Shaping a nanobody against an Rv3235 family protein

The target is an Rv3235 family protein from Bifidobacterium angulatum, possibly a single domain of it. The binding site combines strands, neighbouring helices and loops near both ends of the chain.

Target sequence: MPYHVVKISPEHLDKAHCHAMAVAACRMGILTMDVIRGKLSANGLRRAASAKVIERLQRLAFIIETRMSRDDEYKARLKYPPVMPHWLSGTFISQTCLEMCMQLSIGREIYWSNLRFEQIGCRWVCTFADIG

Starting nanobody: QVQLVESGGGLVQAGGSLRLSCAASGSISNIRSVGWYRQAPGKQRELVAVIISNGNTGYADSVEGRSTISSDNAKNTVYLQLSSLKPEDTAVYYCNALQPPPGSRFRMREYWGQGTQVTVSS

Computed backbone of the complex, before any changes:
């Protein structure tokens, strides 16, 4: 499937690193939507996201599941179509902090995701996730 | 509701420049992004550039280094400056806006303009 990544980086950054971070952000965007819609446990993100992000996703997933249990049309629109990233844009605000936003779709519905990644030790961890 | 009107297209020789404009009107508060897309005959619509409400911009590889997207908030207008134009840039250029509906948690309403033709002669 065609997927276009639109990338914004300071001109002095390594392009291979920027590409790798864009792929990781795209995957995180998909995974967070799958957690929220009940297709993946938030604990599956423990090595990739901070405890605060995990807790937020768990609370959102609970709210969304409650609505899905009472509205079959809402559930059909949200739970079953694949999450499709369309584009993303990011800026390194420091060498160890990357802010990303992206447009996603689920079926015919358009969604927006904001993510922050911080380097903690030798790992990049999602420390902020806001969906909508 | 948001209305988008494109202008600034036309016929230009290869190597030339154009500035496209997308004027937004209606209930335009809280627009999250404005993007430019293009569609050549027989091809799929593709993203060209996007500007986001926080000021960040992004460009497709095909126009990287040859384009600048910017906004004038006083005029509620987003511009796409294209330079070093090539015949393969010939397309209808569409403006797109994403805006959350009131009370929406993460869903976006999508708006499109009717497009403006850009033709680059060799």
């Amino acid at each position: 499937m065609p997927y276009h990544v639109v990338k914004i980086s300071p001109e002095h950054l390594d392009k291979a690193h920027c590409h790798a971070m864009a792929v990781a952000a795209c995957r995180m965007g998909i995974l967070t939507m799958d957690v929220i819609r009940g297709k993946l446990s938030a604990n599956g993100l423990r090595r990739a996201a901070s405890a605060k992000v995990i807790e937020r996703l768990q609370r959102l997933a609970f709210i969304i599941e409650t609505r899905m249990s009472r509205d079959d049309e809402y559930k059909a629109r949200l739970k079953y179509p694949p999450v499709m990233p369309h584009w993303l844009s990011g800026t390194f605000i420091s060498q160890t902090c990357l802010e990303m936003c992206m447009q996603l779709s689920i079926g015919r519905e358009i969604y927006w995701s904001n993510l922050r990644f911080e380097q903690i030790g030798c790992r990049w961890v999602c420390t902020f996730a806001d969906i909508g | 509701q948001v209305q988008l009107v494109e202008s600034g297209g036309g016929l230009v020789q290869a190597g030339g420049s154009l500035r496209l404009s997308c004027a937004a009107s209606g209930s335009i508060s809280n627009i999250r992004s404005v993007g430019w897309y293009r569609q050549a005959p027989g091809k799929q619509r593709e993203l060209v550039a996007v500007i986001i409400s926080n000021g960040n911009t992004g460009y497709a590889d095909s126009v990287e280094g040859r384009s600048t997207i910017s906004s004038d908030n006083a005029k509620n207008t987003v511009y796409l400056q294209l330079s070093s134009l090539k015949p393969e840039d010939t397309a209808v250029y569409y403006c797109n806006a994403l805006q959350p509906p009131p009370g929406s948690r993460f869903r976006m309403r999508e708006y499109w303009g009717q497009g403006t033709q850009v033709t680059v002669s060799s």

Residues are numbered sequentially along each chain, without an antibody numbering scheme. All structures and effects of substitutions are inferred from computational predictions, not measured. Each candidate is built on the current lead and compared with it.

1. G58I/L98D reduces predicted binding. In the starting binder, Gly58 of CDR2 grazes target Val6, while Leu98 of CDR3 rests against target Gln103, Ile110 and Trp112. The candidate has no reliable pose. Burying a charged aspartate beside those greasy side chains is probably costly, but the added bulk at 58 could also contribute.

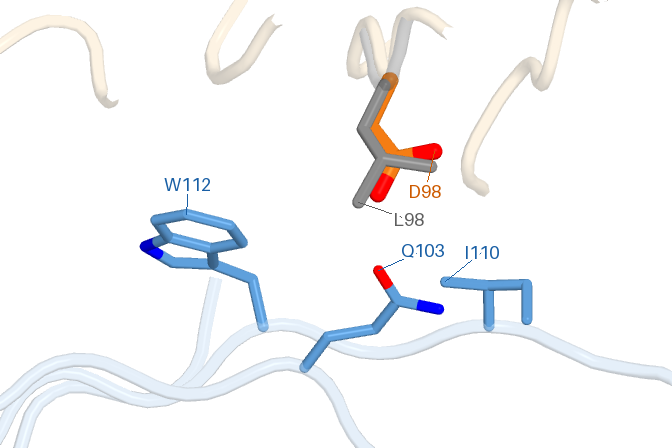
L98D, overlaid on the earlier pose near Gln103, Ile110 and Trp112, with the old side chain gray, the new one orange and target residues blue. Only one of the repeated predictions is pictured each time, with dashes for its possible hydrogen bonds; the text counts only contacts that most of the models share.

2. With L98F alone, computed binding goes down, and the binder's placement becomes uncertain. Phenylalanine is hydrophobic like leucine, so the space by target Gln103, Ile110 and Trp112 seems to select for size and shape too.

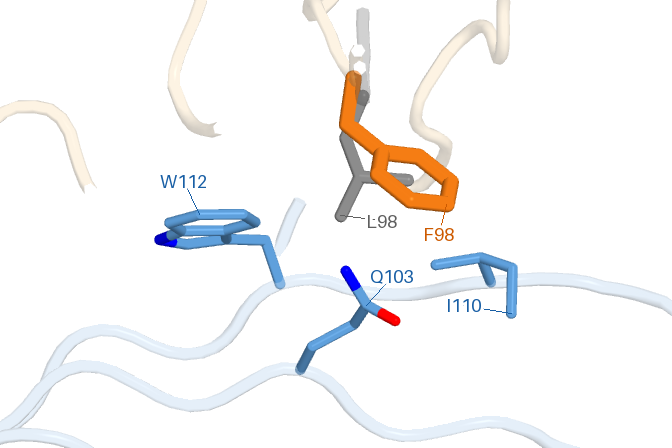
L98F beside target Gln103, Ile110 and Trp112.

3. Predicted binding is reduced by I52D/G58N. Binder Ile52 in CDR2 normally lies against target Trp87 and Trp112, whose rings suit a hydrocarbon better than a carboxylate. That mismatch is plausible, but without a dependable pose or separate substitutions, asparagine replacing Gly58 remains a suspect too.

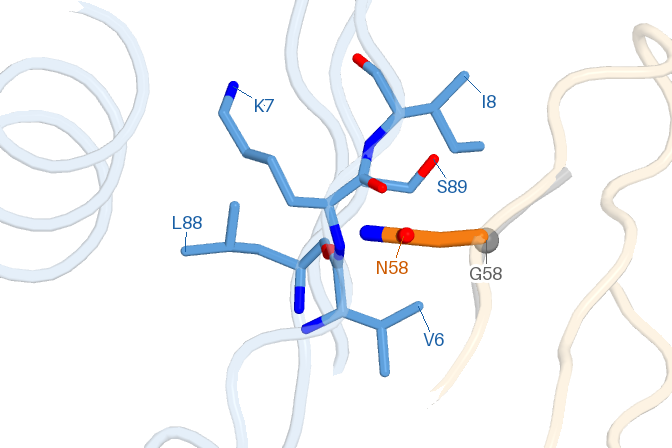
G58N, overlaid on the earlier pose near target Val6, Lys7 and Ser89.

4. T57S/F106P improves predicted binding and becomes the current lead. In CDR2, Ser57 brushes target Val6 and Lys7, where threonine made no consistent contact. In CDR3, Pro106 keeps phenylalanine's contacts with target Ile64, Tyr111 and Ile131 but loses Leu78. Proline may usefully stiffen the loop, though either substitution could be responsible.

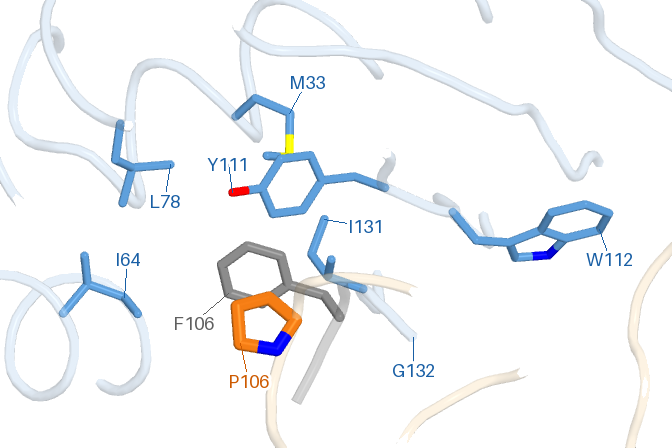
F106P among target Ile64, Leu78, Tyr111 and Ile131.

5. Computed binding goes down sharply with R32Y/P106L, and no trustworthy pose emerges. The lead's Arg32, in CDR1, leans on target Trp112 and hydrogen-bonds to the backbone of target Gly132. Tyrosine may be unable to do both. Leucine looks chemically suitable for the hydrophobic patch around 106, but its own effect is unknown.

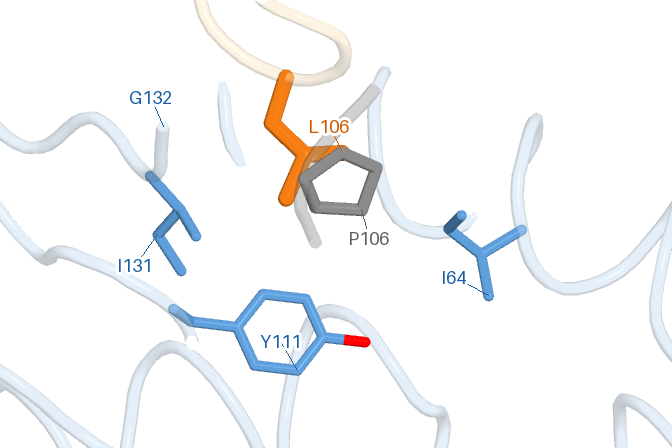
P106L near target Ile64, Tyr111 and Ile131.

6. Y59R raises computed binding and is carried forward. Binder Tyr59 in CDR2 has a backbone hydrogen bond to target His4, whereas arginine makes no lasting contact. The contacts do not explain the gain.

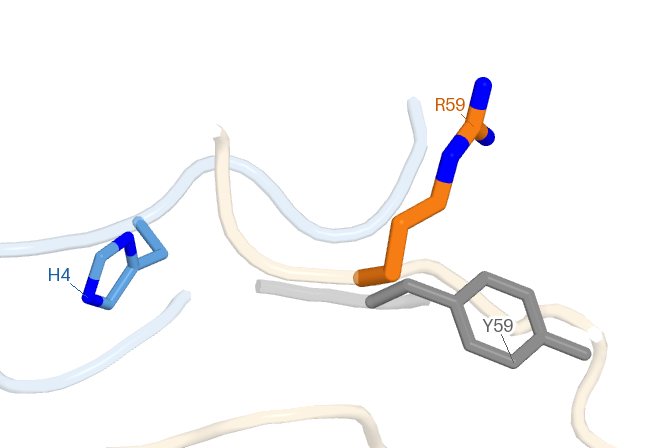
Y59R beside target His4.

7. R59Y/R107A improves predicted binding, giving a new lead. Tyr59 returns with its bond to target His4. Ala107 in CDR3 still touches target Glu109 and Tyr111 but gives up arginine's salt bridge to Glu109. Elsewhere, binder Met108 gains target Gly132, while binder Leu47 and Asn56 lose target Trp87 and Thr91, respectively. Only R107A distinguishes this design from candidate 4, which it also surpasses, so alanine earns credit, perhaps by letting the loop settle differently.

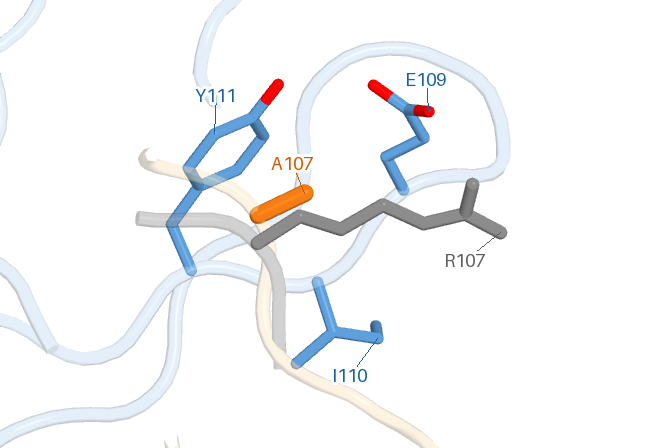
R107A next to target Glu109, Ile110 and Tyr111.

8. Computed binding goes up with S57R/P106I, and both substitutions are kept. Arg57, like serine, only skims target Val6 and Lys7. Ile106 retains proline's contacts with target Ile64 and Tyr111 and adds Leu78 and Ile131. Fuller occupation of this hydrophobic patch is the likelier explanation, although the pairing leaves that unproven.

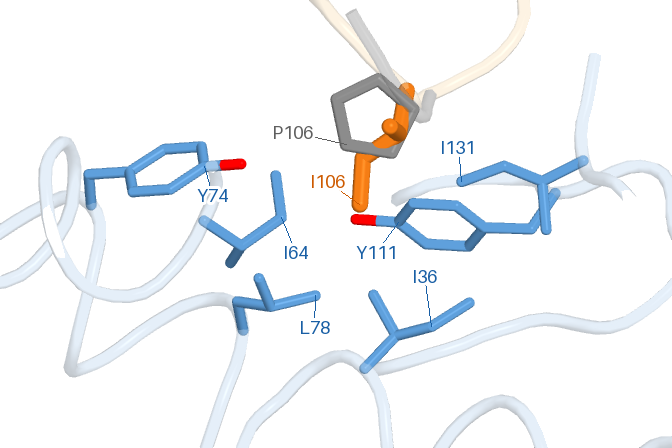
P106I among target Ile64, Leu78, Tyr111 and Ile131.

9. R57E/L98R greatly reduces predicted binding, leaving the pose unresolved. The charge reversal at 57 affects a position that scarcely meets the target. Arginine at 98 would bring a long, charged side chain to leucine's place against target Ile110 and Trp112, making it the stronger suspect.

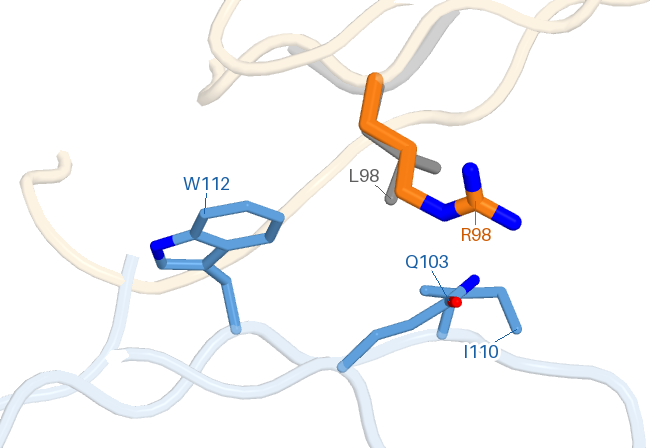
L98R, overlaid on the earlier pose near target Gln103, Ile110 and Trp112.

10. Predicted binding is essentially unchanged by E110Y, so the current lead stays. Binder Glu110 in CDR3 hardly reaches target Ile110, whereas tyrosine lies against both Ile110 and Gln103 and hydrogen-bonds to the latter. Binder Arg105 gains target Ile63, and binder Arg109 forms a salt bridge with target Glu109. However, binder Ser33 loses target Trp112, and binder Val50 loses target Val6 and Trp87. The gains and losses may cancel.

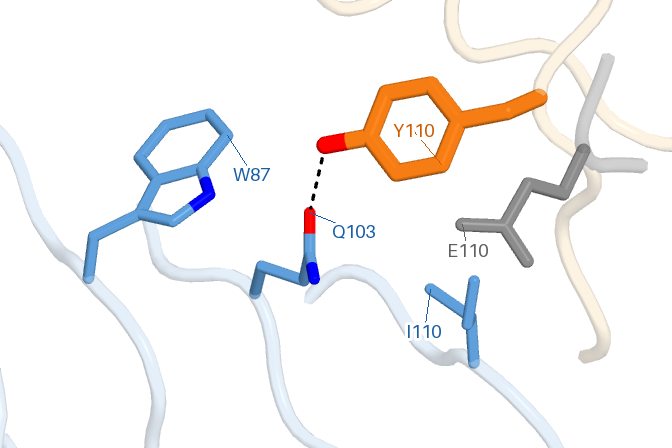
E110Y near target Trp87, Gln103 and Ile110.

11. N56S/R57T sends computed binding down steeply. In the current lead, Asn56 of CDR2 rests on target Lys7 and hydrogen-bonds to Ser9, Ser89 and the Gly90 backbone. The shorter serine keeps only a faint contact with Ser89. Thr57 grazes target Val6 and Lys7 much as arginine does, so the lost polar network probably matters more.

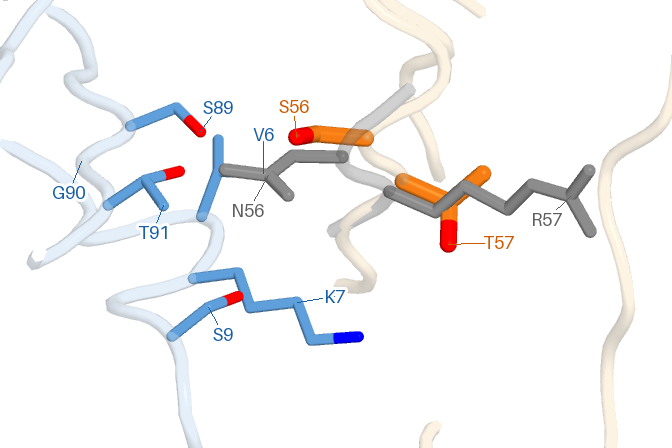
N56S/R57T near target Val6, Lys7, Ser9, Ser89 and Gly90.

12. Predicted binding is much reduced by A107I/M108S, and the complex cannot be modelled reliably. The lead's Met108, in CDR3, pairs its backbone with that of target Ile110 and contacts Ile110, Tyr111, Trp112 and Gly132. Serine would remove most of that hydrophobic surface, while isoleucine at 107 might crowd target Glu109 and Tyr111.

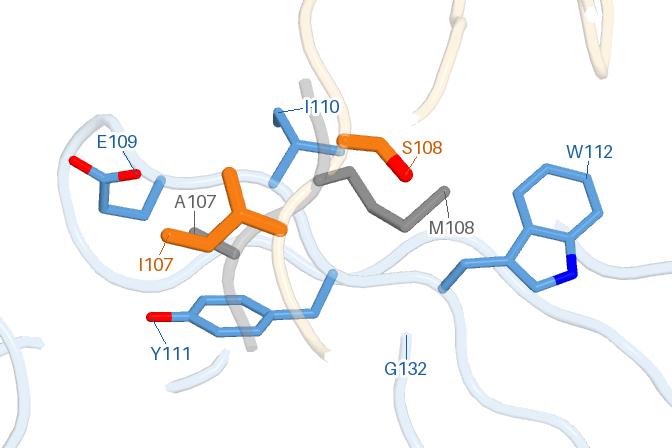
A107I/M108S along target Glu109, Ile110, Tyr111 and Trp112.

13. I52V/L98P causes a large drop in computed binding, with no convincing pose. Valine shortens a binder side chain that now touches target Val6, Trp87 and Trp112. Proline removes leucine's reach toward target Gln103, Ile110 and Trp112 and may distort the base of CDR3. Their effects cannot be separated.

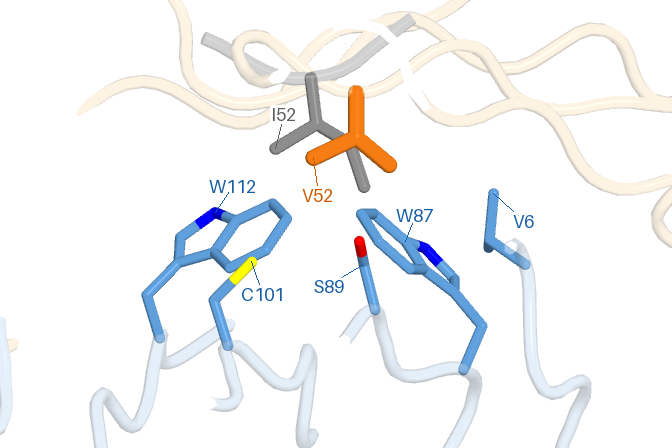
I52V near target Val6, Trp87 and Trp112.

14. I106F/A107R, which restores the starting residues at both positions, strongly reduces predicted binding. Phe106 keeps target Ile64, Tyr111 and Ile131 but misses Leu78. Arg107 regains its salt bridge to target Glu109, and binder Arg105 adds a salt bridge to target Asp130 and a backbone hydrogen bond to Gly132. These polar gains do not rescue the candidate, suggesting that the loop's fit matters more here.

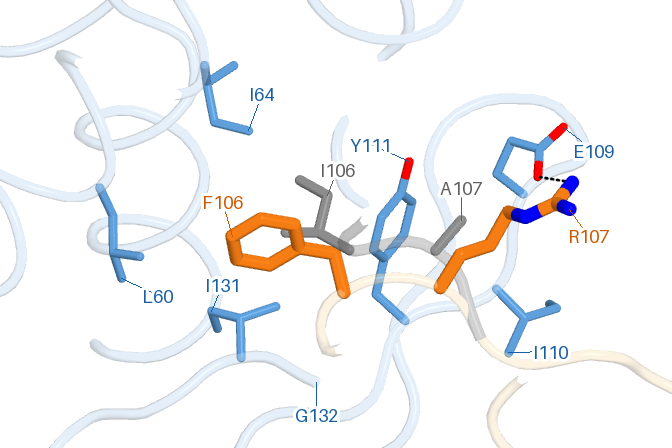
I106F/A107R near target Ile64, Glu109, Tyr111 and Ile131.

15. With R32V/M108T, computed binding goes down heavily and the pose is indeterminate. Valine cannot supply arginine's side-chain hydrogen bonding near target Gly132, and threonine lacks methionine's reach across target Ile110, Tyr111 and Trp112. Either loss could account for the result.

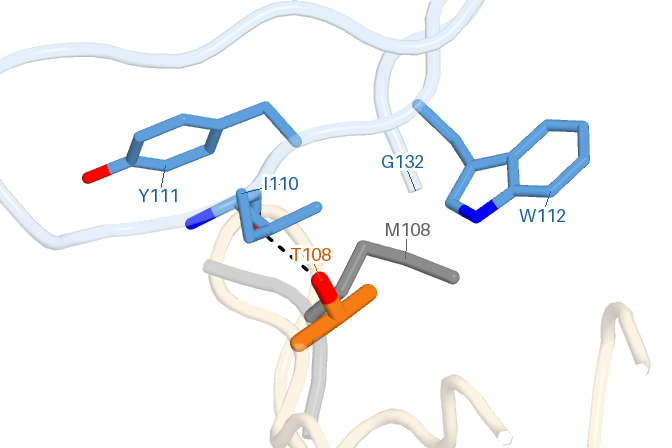
M108T beside target Ile110, Tyr111, Trp112 and Gly132.

Candidate 8 is the best design overall, differing from the start by T57R/F106I/R107A. Its predicted binding is greatly improved, and its interface is modelled with confidence.

Final nanobody: QVQLVESGGGLVQAGGSLRLSCAASGSISNIRSVGWYRQAPGKQRELVAVIISNGNRGYADSVEGRSTISSDNAKNTVYLQLSSLKPEDTAVYYCNALQPPPGSRIAMREYWGQGTQVTVSS

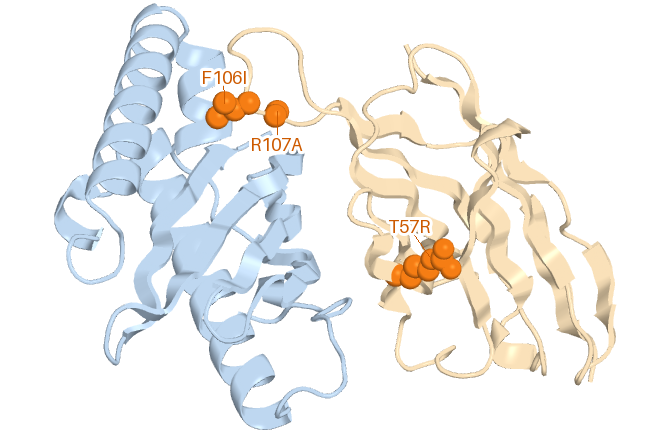
The final complex, with the target pale blue, the binder pale orange and side chains that differ from the start as orange spheres.

The predictions favor a binder that covers the target's hydrophobic strand surface with closely fitting side chains. Binder Ser33, Val50 and Ile52 meet target Trp87, while Leu98 and Met108 cover target Ile110 and Trp112. Binder Ile106 suits the patch formed by target Ile64, Leu78, Tyr111 and Ile131, and a small alanine at 107 is preferred to a salt-bridging arginine. Polar support comes from binder Arg32 reaching target Gly132, and binder Asn56 reaching target Ser9, Ser89 and Gly90.

The predictions argue against an aromatic ring at binder position 98. Less directly, because the evidence comes from paired substitutions, they discourage charge at 52 or 98, proline at 98, shorter side chains at 52, 56 or 108, and replacing Arg32. Extra hydrogen bonds and salt bridges do not by themselves improve computed binding.